# Replacements in an antibody Fv against a rhodanese domain-containing protein

The target was a bacterial rhodanese domain-containing protein.

Target sequence: MHKTISTEELKKKLDARGADFILVDVLSKEKYAARHVPGAKNIPETPDYAKTFEAALQVPKETEIAVYCSSSTCHASVRAADTLEKAGYTNVLHYKDGIAGWEQAGLAFTPAE

Starting Fv, numbered sequentially along each chain: VH: EVQLVESGGGLVQPGGSLRLSCAASGFTVSSNTMSWVRQAPGKGLEWVATIRNYGGSTYYLDSVKGRFTISRDSSKNTLYLQMNSLRAEDTAVYYCAPYPDFSYMYWGQGTLVTVSS VL: DIQMTQSPSSLSASVGDRVTITCKASQNIEFVLAWYQQKPGKAPKTLIYLAGNLQTGVPSRFSGSGSGTDFTLTISSLQPEDFATYFCLQYYSNPWTFGQGTKVEIK

Folding the sequences together gives this model.
């Protein structure tokens, strides 16, 4: 399994507002619009995710990128992480707990409420 | 504020050459995928060439391949389009266009290239 | 090459109308499509990227939807400044291709 990031670690990175860290929500546009982790960009999983990701986000391969979906039982984010690593992204993190972990920690979503 | 300013257009005879420049401020040209897009008078938009931000791979419209060269100069923060062997059908306003992504970007105002005898 | 077909080529509408413009790709482009607005004598302006993401500074009356081959730009309540020509762009695969444009005119 790929390197993971905890809810606490993720919150710390997002609070630091570092321009070099990118959080990606791999869920559908509808689910992202309903709620997402603040600051996340939505790049939904697709059959050719490496091509779709590159088209959506023009960043260096060493960029620190975290991906997540709905919970630890959602496989879309581990598939996305796998695909990005095979495509040469060298600094991919998996936020395994996803939406469920963020909610369980009592943290706010975008949009609020 | 991001600003893109094209220059280098003008009147040229068929077979001639021009070099277009796009000077950028408020962002770094070499860190962004950049394109040239043209619009013939009274016509729609046509993609001409792209240079990728990382690796610098270039891509061209088939009808300009071998005649046009997209490039950039990081020290001047400027995108270029070298146009050789110009034809009447290359007559257009040429725009410097940023990649459509999460970044906030405007197109330049364009520079007119007229290829006429 | 991927062909982009816009519909309609032109339309007439009144201020306050809901306007819908469609763009159809000849092949699957996932959601990698942008919408542009161009006024006479002016450069194009980005409205929407990745099919549905509103560009910074674009009014919320603009929205984009669709995926695969069928895409829609909607203006929920047309304003005087919205009379312009609109273009879609697929940037999923080279060569990138624009739709032919849709001119929105005052009725």
């Amino acid at each position: 399994m790929h390197k993971t990031i905890s809810t606490e670690e993720l919150k710390k990175k997002l609070d630091a507002r570092g321009a070099d860290f990118i959080l990606v929500d791999v869920l559908s546009k509808e689910k992202y619009a309903a709620r997402h982790v603040p600051g996340a960009k939505n790049i939904p999983e697709t059959p050719d995710y490496a091509k779709t990701f590159e088209a959506a986000l023009q960043v260096p391969k060493e960029t620190e990128i975290a991906v997540y979906c709905s919970s630890s039982t959602c496989h879309a984010s581990v598939r996305a992480a796998d695909t990005l690593e095979k495509a040469g992204y060298t600094n991919v993190l998996h936020y395994k707990d996803g939406i469920a972990g963020w909610e369980q920690a009592g943290l706010a979503f975008t949009p609020a409420e | 504020e991001v600003q893109l300013v094209e220059s280098g257009g003008g009147l040229v005879q068929p077979g001639g050459s021009l070099r277009l420049s796009c000077a950028a401020s408020g962002f770094t040209v070499s860190s962004n995928t950049m394109s040239w897009v043209r619009q013939a008078p009274g016509k729609g938009l046509e993609w001409v060439a792209t240079i990728r931000n990382y690796g610098g791979s270039t891509y061209y419209l088939d009808s300009v391949k071998g005649r046009f060269t997209i490039s950039r100069d990081s020290s001047k923060n400027t995108l270029y389009l070298q146009m050789n062997s110009l034809r009447a059908e290359d007559t257009a306003v040429y725009y410097c266009a940023p990649y459509p992504d999460f970044s906030y970007m405007y197109w330049g105002q364009g520079t007119l290239v007229t290829v006429s005898s | 090459d991927i062909q982009m077909t816009q519909s309609p080529s032109s339309l007439s509408a009144s201020v306050g109308d809901r306007v819908t413009i469609t763009c159809k790709a000849s092949q699957n482009i996932e959601f990698v499509l942008a919408w542009y607005q161009q006024k006479p004598g002016k450069a194009p302006k980005t409205l929407i990227y990745l099919a549905g993401n509103l560009q910074t500074g674009v009014p919320s009356r603009f929205s984009g939807s669709g995926s695969g081959t069928d895409f829609t730009l909607t203006i929920s309540s047309l304003q005087p400044e919205d009379f312009a020509t609109y273009f879609c762009l697929q940037y999923y695969s080279n060569p990138w291709t624009f739709g032919q444009g849709t001119k929105v005119e005052i009725k």

Nothing here rests on measurement; all structures and outcomes were predicted by computation.

## 1. Light-chain S93R

The light-chain S93R mutant was expected to bind far more weakly than the starting design. The serine, in CDR-L3, had formed a hydrogen bond with target K51. The mutant could not be placed reliably on the target, so its contacts were unknown, but a long, positively charged arginine would plausibly repel or crowd that lysine. The starting design remained the running best.

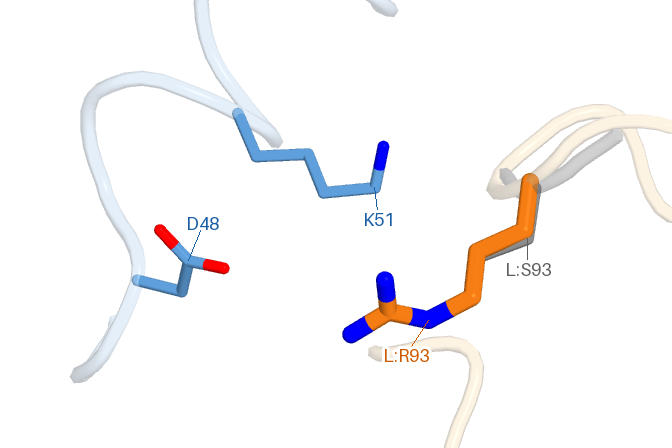
Light-chain S93R beside target D48 and K51, with the old side chain gray, the new one orange and target residues blue. Each close-up shows one of several predicted models, with close polar atoms joined by dashes; a bond that most other predictions lack is treated as absent in the text.

## 2. Heavy-chain N53P

With heavy-chain N53P, predicted engagement with the target faded sharply. The asparagine, in CDR-H2, had made a hydrogen bond to the backbone of target Q58, and no dependable complex emerged for the mutant. Proline cannot donate a hydrogen bond and restricts its own backbone, either of which may have mattered in the loop as it then sat. The running best was unchanged.

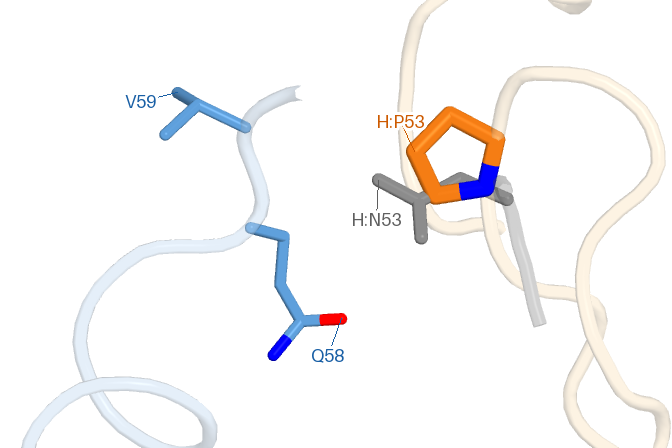
Heavy-chain N53P with target Q58 and V59.

## 3. Heavy-chain Y99F and light-chain G52S

The computed verdict on heavy-chain Y99F with light-chain G52S was an improved binder. In CDR-H3, the tyrosine had hydrogen-bonded to the backbone of target A55 and rested against A55 and Q58. Phenylalanine, lacking the hydroxyl, gave up that bond and lay against target A56 and Q58. In CDR-L2, the new serine only grazed target K29, as the glycine had.

Elsewhere, light-chain Y92 gained contact with target T52, and heavy-chain F102 lost contact with target K41. The less polar ring may have seated better against the target helix, although neither replacement could be credited alone. Both were carried into the new running best.

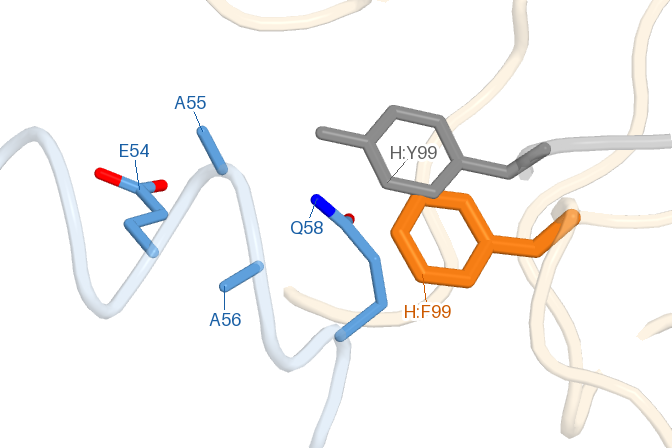
Heavy-chain Y99F with target E54, A55, A56 and Q58.

## 4. Heavy-chain R52Y, Y54R and G55S

The predicted effect of heavy-chain R52Y, Y54R and G55S was greatly reduced engagement relative to the running best. Within CDR-H2, R52 had formed a salt bridge with target E54 and a hydrogen bond with target Q58, Y54 had leaned on target P60, and G55 had made no lasting contact. The mutant's position on the target was uncertain. Removal of the positive charge facing target E54 was a plausible cause, though it was not isolated here. None of the replacements was kept.

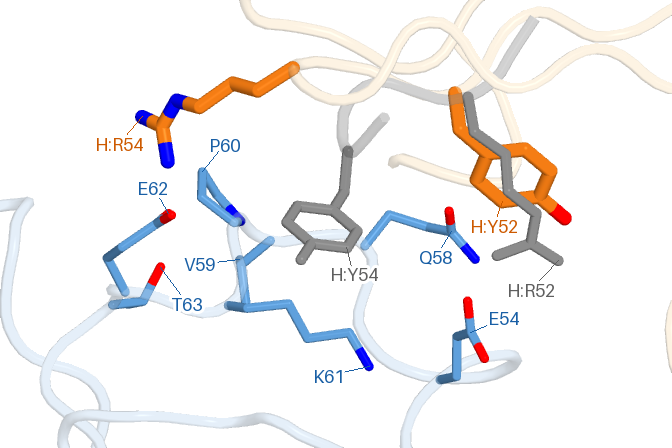
Heavy-chain Y54R and R52Y, laid onto the earlier design's pose, with target residues including E54, Q58 and P60.

## 5. Heavy-chain T33L

Heavy-chain T33L was predicted to leave the Fv binding much less tightly. The threonine, in CDR-H1, had both hydrogen-bonded to target Q58 and fitted against it. Leucine is larger and has no hydroxyl, so it probably suited this polar partner poorly, although no trustworthy model of the mutant complex was available to show it. The threonine stayed.

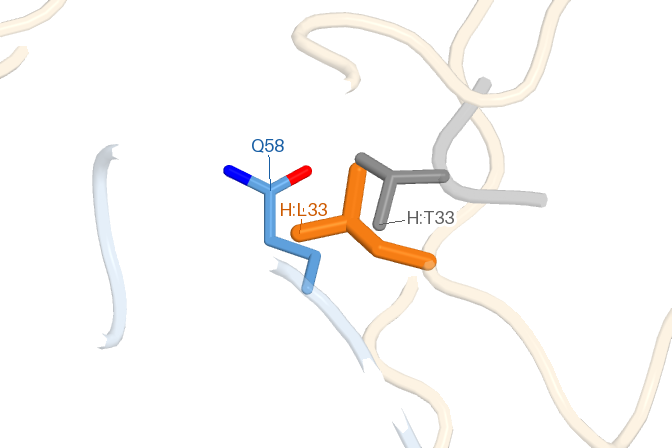
Heavy-chain T33L with target Q58.

## 6. Heavy-chain Y54K and F99L

For the mutant with heavy-chain Y54K and F99L, binding was expected to be weaker than the running best's. Where the tyrosine had rested on target P60, lysine only brushed P60 and E62. Leucine contacted target L57 and Q58, whereas phenylalanine had covered A56 and Q58. Heavy-chain R52 gained packing against target Q58, but light-chain Y92 lost its contact with target T52.

Both replacements removed an aromatic ring, and a poorer fit along the target helix may have contributed. Their effects could not be separated, and both were dropped.

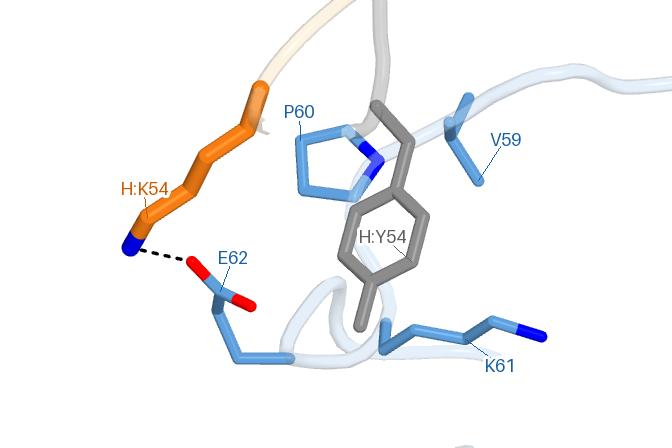
Heavy-chain Y54K with target V59, P60, K61 and E62.

## 7. Heavy-chain R52F and light-chain Y92V

Modelled engagement fell steeply with heavy-chain R52F and light-chain Y92V. The arginine had paired with target E54 and hydrogen-bonded to Q58, while the CDR-L3 tyrosine had lain across target K51 and T52. The mutant yielded no convincing bound arrangement. Phenylalanine cannot form a salt bridge and valine lacks the reach of tyrosine, so either change could have been responsible. The running best stood.

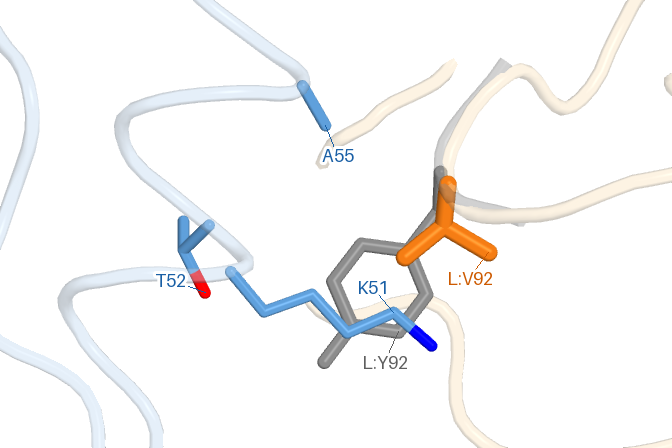
Light-chain Y92V, laid onto the earlier design's pose, with target K51, T52 and A55.

## 8. Heavy-chain N53P

Made on the current running best, heavy-chain N53P gave a binder predicted to be improved. In this background the asparagine only skimmed target Q58 and V59, and proline likewise just reached Q58. Elsewhere, heavy-chain R52 gained packing against target Q58, and light-chain S52 gained a hydrogen bond to target K29.

The same replacement had fared far worse in mutant 2, before heavy-chain Y99F and light-chain G52S were present. There the asparagine still held a hydrogen bond to the target backbone. With that bond already gone, proline may have steadied the loop at little cost. A replacement's value thus depended on its background, and this time N53P joined the running best.

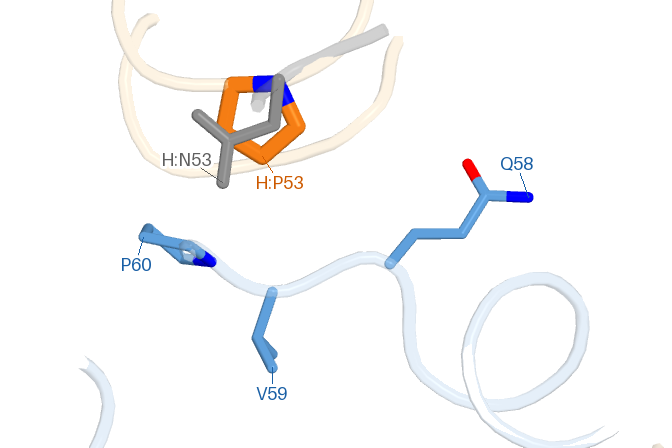
Heavy-chain N53P with target Q58, V59 and P60.

## 9. Heavy-chain R52N

The computed effect of heavy-chain R52N was a large reduction in engagement. The arginine had lain against target E54 and Q58 and formed a salt bridge with E54; the mutant's contacts could not be established. Asparagine is polar but short and neutral. This single replacement, consistent with mutants 4 and 7, suggested that the site needed arginine's charge, its reach or both. The arginine was retained.

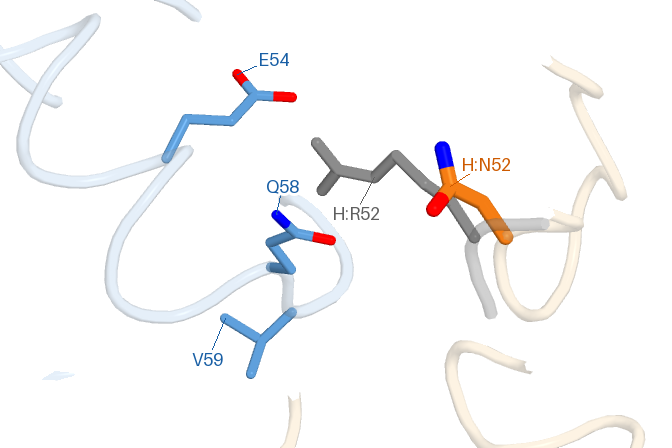
Heavy-chain R52N, laid onto the earlier design's pose, with target E54, Q58 and V59.

## 10. Light-chain S93D

By prediction, light-chain S93D left the Fv binding more tightly. The serine's hydrogen bond to target K51 gave way to a salt bridge and close packing between aspartate and the same lysine. Together with the poor result for arginine in mutant 1, this suggested that the position favored a charge opposite to the lysine's. The mutant became the running best.

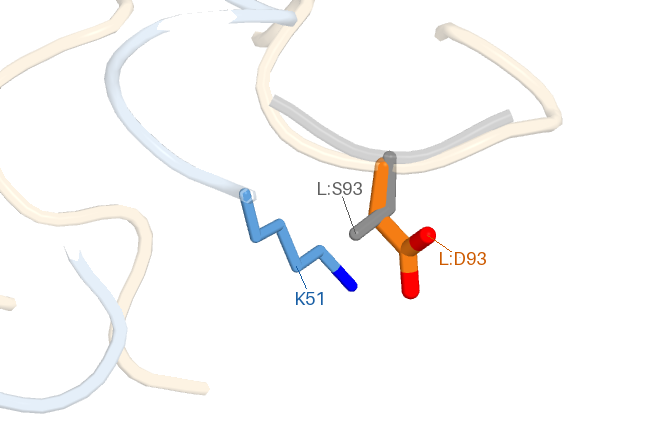
Light-chain S93D with target K51.

## 11. Heavy-chain S31G

For the heavy-chain S31G mutant, expected binding was on par with the running best's. Neither serine nor glycine at this CDR-H1 position touched the target consistently, which probably explained the tolerance. Light-chain W96 gained contact with target Q58 without evident benefit, and the replacement was not adopted.

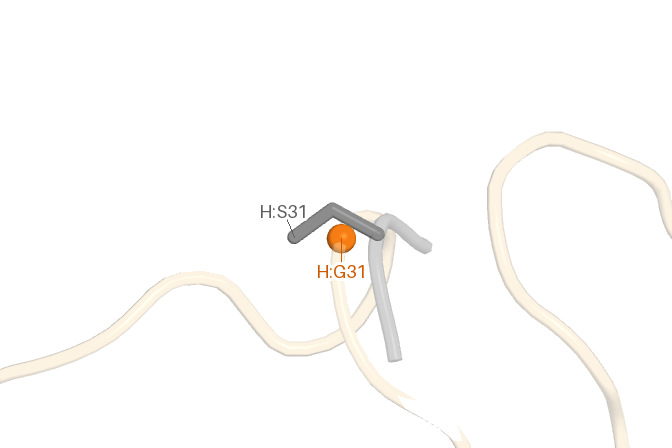
Heavy-chain S31G, with no target residue close enough to be drawn.

## 12. Light-chain N53D

Predicted engagement remained about steady with light-chain N53D. The CDR-L2 asparagine had made no persistent contact, and aspartate reached only the fringes of target K29 and Y32. Heavy-chain P53 also came to rest on target P60. Unlike the aspartate of mutant 10, this one formed no salt bridge, suggesting that mere proximity to a lysine was not enough. The running best was kept.

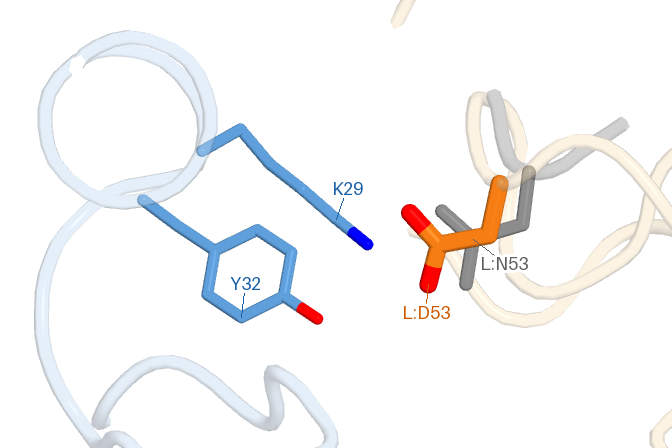
Light-chain N53D with target K29 and Y32.

## 13. Light-chain E30S, Y91M and Y92K

The computed verdict on light-chain E30S, Y91M and Y92K was a severely impaired binder. E30, in CDR-L1, had contacted target T46 and T52. In CDR-L3, Y91 had lightly touched target A55, and Y92 had covered target K51 and T52. No reliable placement was found for the mutant. Removing an acid and adding a lysine near target K51 may have combined repulsion with lost packing, but no single replacement could be blamed. All were discarded.

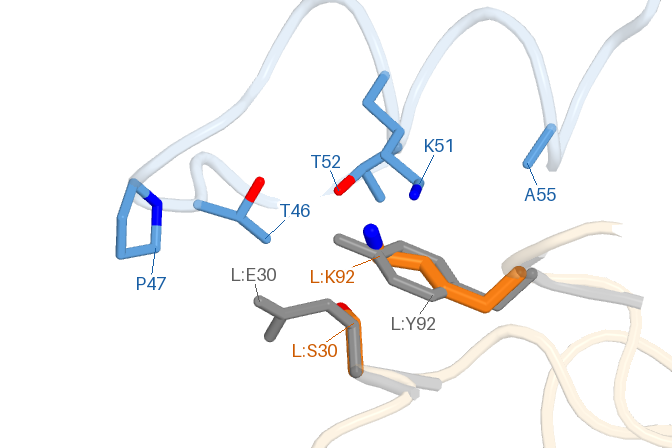
Light-chain Y92K and E30S, laid onto the earlier design's pose, with target T46, P47, K51, T52 and A55.

## 14. Heavy-chain S31G, Y54G and M105K

The predicted effect of heavy-chain S31G, Y54G and M105K was improved engagement relative to the running best. Heavy-chain positions 31 and 105, the latter in CDR-H3, had no stable contact before or after. Glycine at position 54 gave up the tyrosine's contact with target P60, and the neighboring heavy-chain P53 settled against P60 instead.

Glycine may have given the loop the freedom to bring the two prolines together. S31G alone had been neutral, which pointed toward Y54G, M105K or the combination, but the contacts did not reveal any role for the lysine. All three entered the running best.

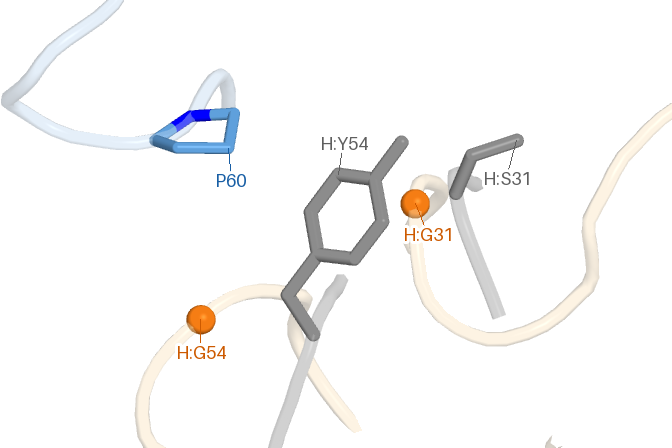
Heavy-chain Y54G and S31G with target P60.

## 15. Heavy-chain F99L with light-chain E30T and D93H

Heavy-chain F99L with light-chain E30T and D93H was predicted to leave the Fv binding far less tightly. The phenylalanine had nestled against target A56, L57 and Q58, whereas leucine held no regular contact. Threonine only grazed target T52, where glutamate had met both T46 and T52. Histidine made a hydrogen bond to target K51 in place of the salt bridge.

Heavy-chain D101 also lost its salt bridge with target K41, although heavy-chain P100 gained contact with target Q58. Losses on both chains probably added up, and the replacements were rejected.

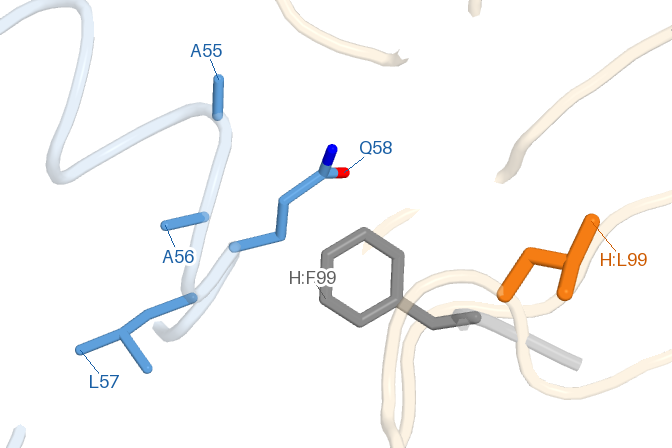
Heavy-chain F99L with target A55, A56, L57 and Q58.

## 16. Heavy-chain P53W

The heavy-chain P53W mutant was expected to bind more weakly than the running best. Proline had rested on target P60, while tryptophan spread over target Q58, V59 and P60. The broader contact did not explain the decline; perhaps the loop shape set by proline mattered more than added surface. Proline was kept.

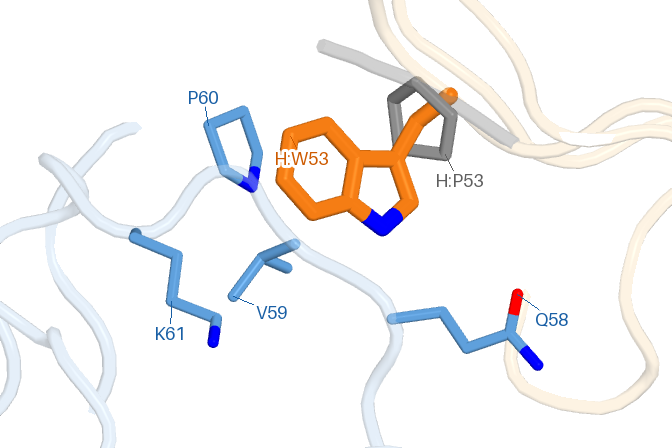
Heavy-chain P53W with target Q58, V59, P60 and K61.

## 17. Light-chain V32A and Y92V

With light-chain V32A and Y92V, modelled engagement dropped sharply. V32, in CDR-L1, had sat against target A55, and Y92 against target K51 and T52. The mutant's bound geometry was unresolved, but shrinking both side chains plausibly left the target helix poorly covered. Y92V had also appeared in mutant 7, though never alone, so its own cost remained uncertain. Neither replacement was retained.

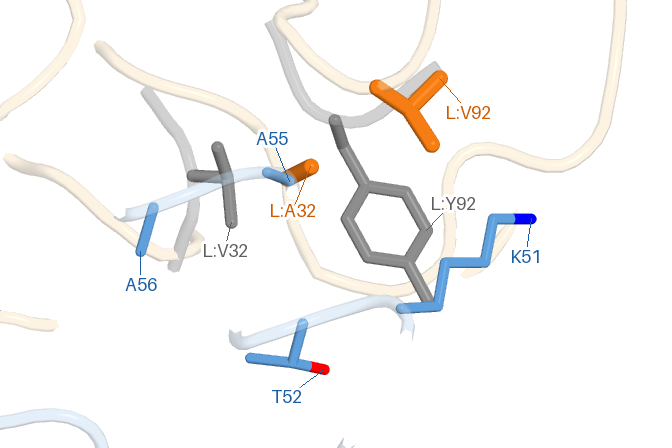
Light-chain Y92V and V32A with target K51, T52, A55 and A56.

## 18. Heavy-chain S57R

Heavy-chain S57R gave a binder predicted to be roughly equivalent to the running best. Neither residue at this CDR-H2 position maintained contact with the target, so the added charge presumably found no partner. The running best did not change.

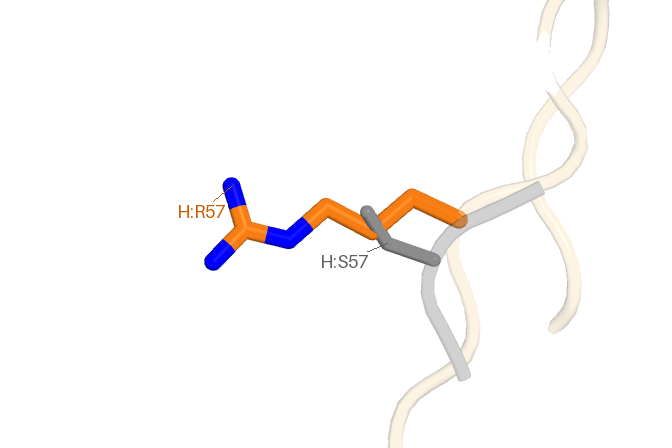
Heavy-chain S57R, with no target residue near enough to be drawn.

## The overall best design

Mutant 14 was the overall best, with a confidently modelled interface and predicted binding far better than the starting design's. It carried heavy-chain S31G, N53P, Y54G, Y99F and M105K, together with light-chain G52S and S93D.

Final sequence: VH: EVQLVESGGGLVQPGGSLRLSCAASGFTVSGNTMSWVRQAPGKGLEWVATIRPGGGSTYYLDSVKGRFTISRDSSKNTLYLQMNSLRAEDTAVYYCAPFPDFSYKYWGQGTLVTVSS VL: DIQMTQSPSSLSASVGDRVTITCKASQNIEFVLAWYQQKPGKAPKTLIYLASNLQTGVPSRFSGSGSGTDFTLTISSLQPEDFATYFCLQYYDNPWTFGQGTKVEIK

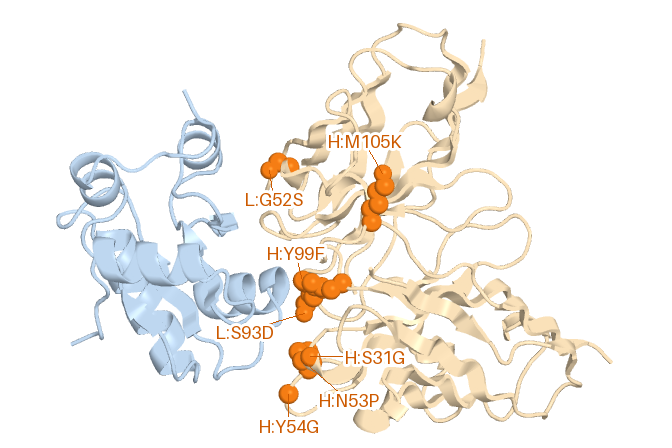
The whole final complex, with the target pale blue, the binder pale orange and side chains that differ from the start as orange spheres.

## What this target wanted from a binder

The predictions favored complementary charges in direct contact: arginine at heavy-chain 52 for target E54, and aspartate at light-chain 93 for target K51. Single replacements supported both. Heavy-chain D101 also paired with target K41, but was never varied.

Around target Q58 and P60, they favored a small hydrogen-bonding threonine at heavy-chain 33 and proline at heavy-chain 53, the latter only once other replacements were in place. Along the target helix, the preferred design used phenylalanine at heavy-chain 99 against A56, L57 and Q58, tyrosine at light-chain 92 against K51 and T52, and valine at light-chain 32 against A55, with light-chain E30 against target T46 and T52. Evidence for these four came only from combined replacements. Light-chain F31 and L50 supplied further, untested hydrophobic contacts.

The predictions argued against removing the arginine at heavy-chain 52, placing a positive charge opposite target K51, putting bulky hydrophobic residues at heavy-chain 33 or 53, and shrinking the side chains that covered the helix. A ring at heavy-chain 54 was dispensable in the final background, and lone replacements at the peripheral heavy-chain 31 and 57 and light-chain 53 made little difference.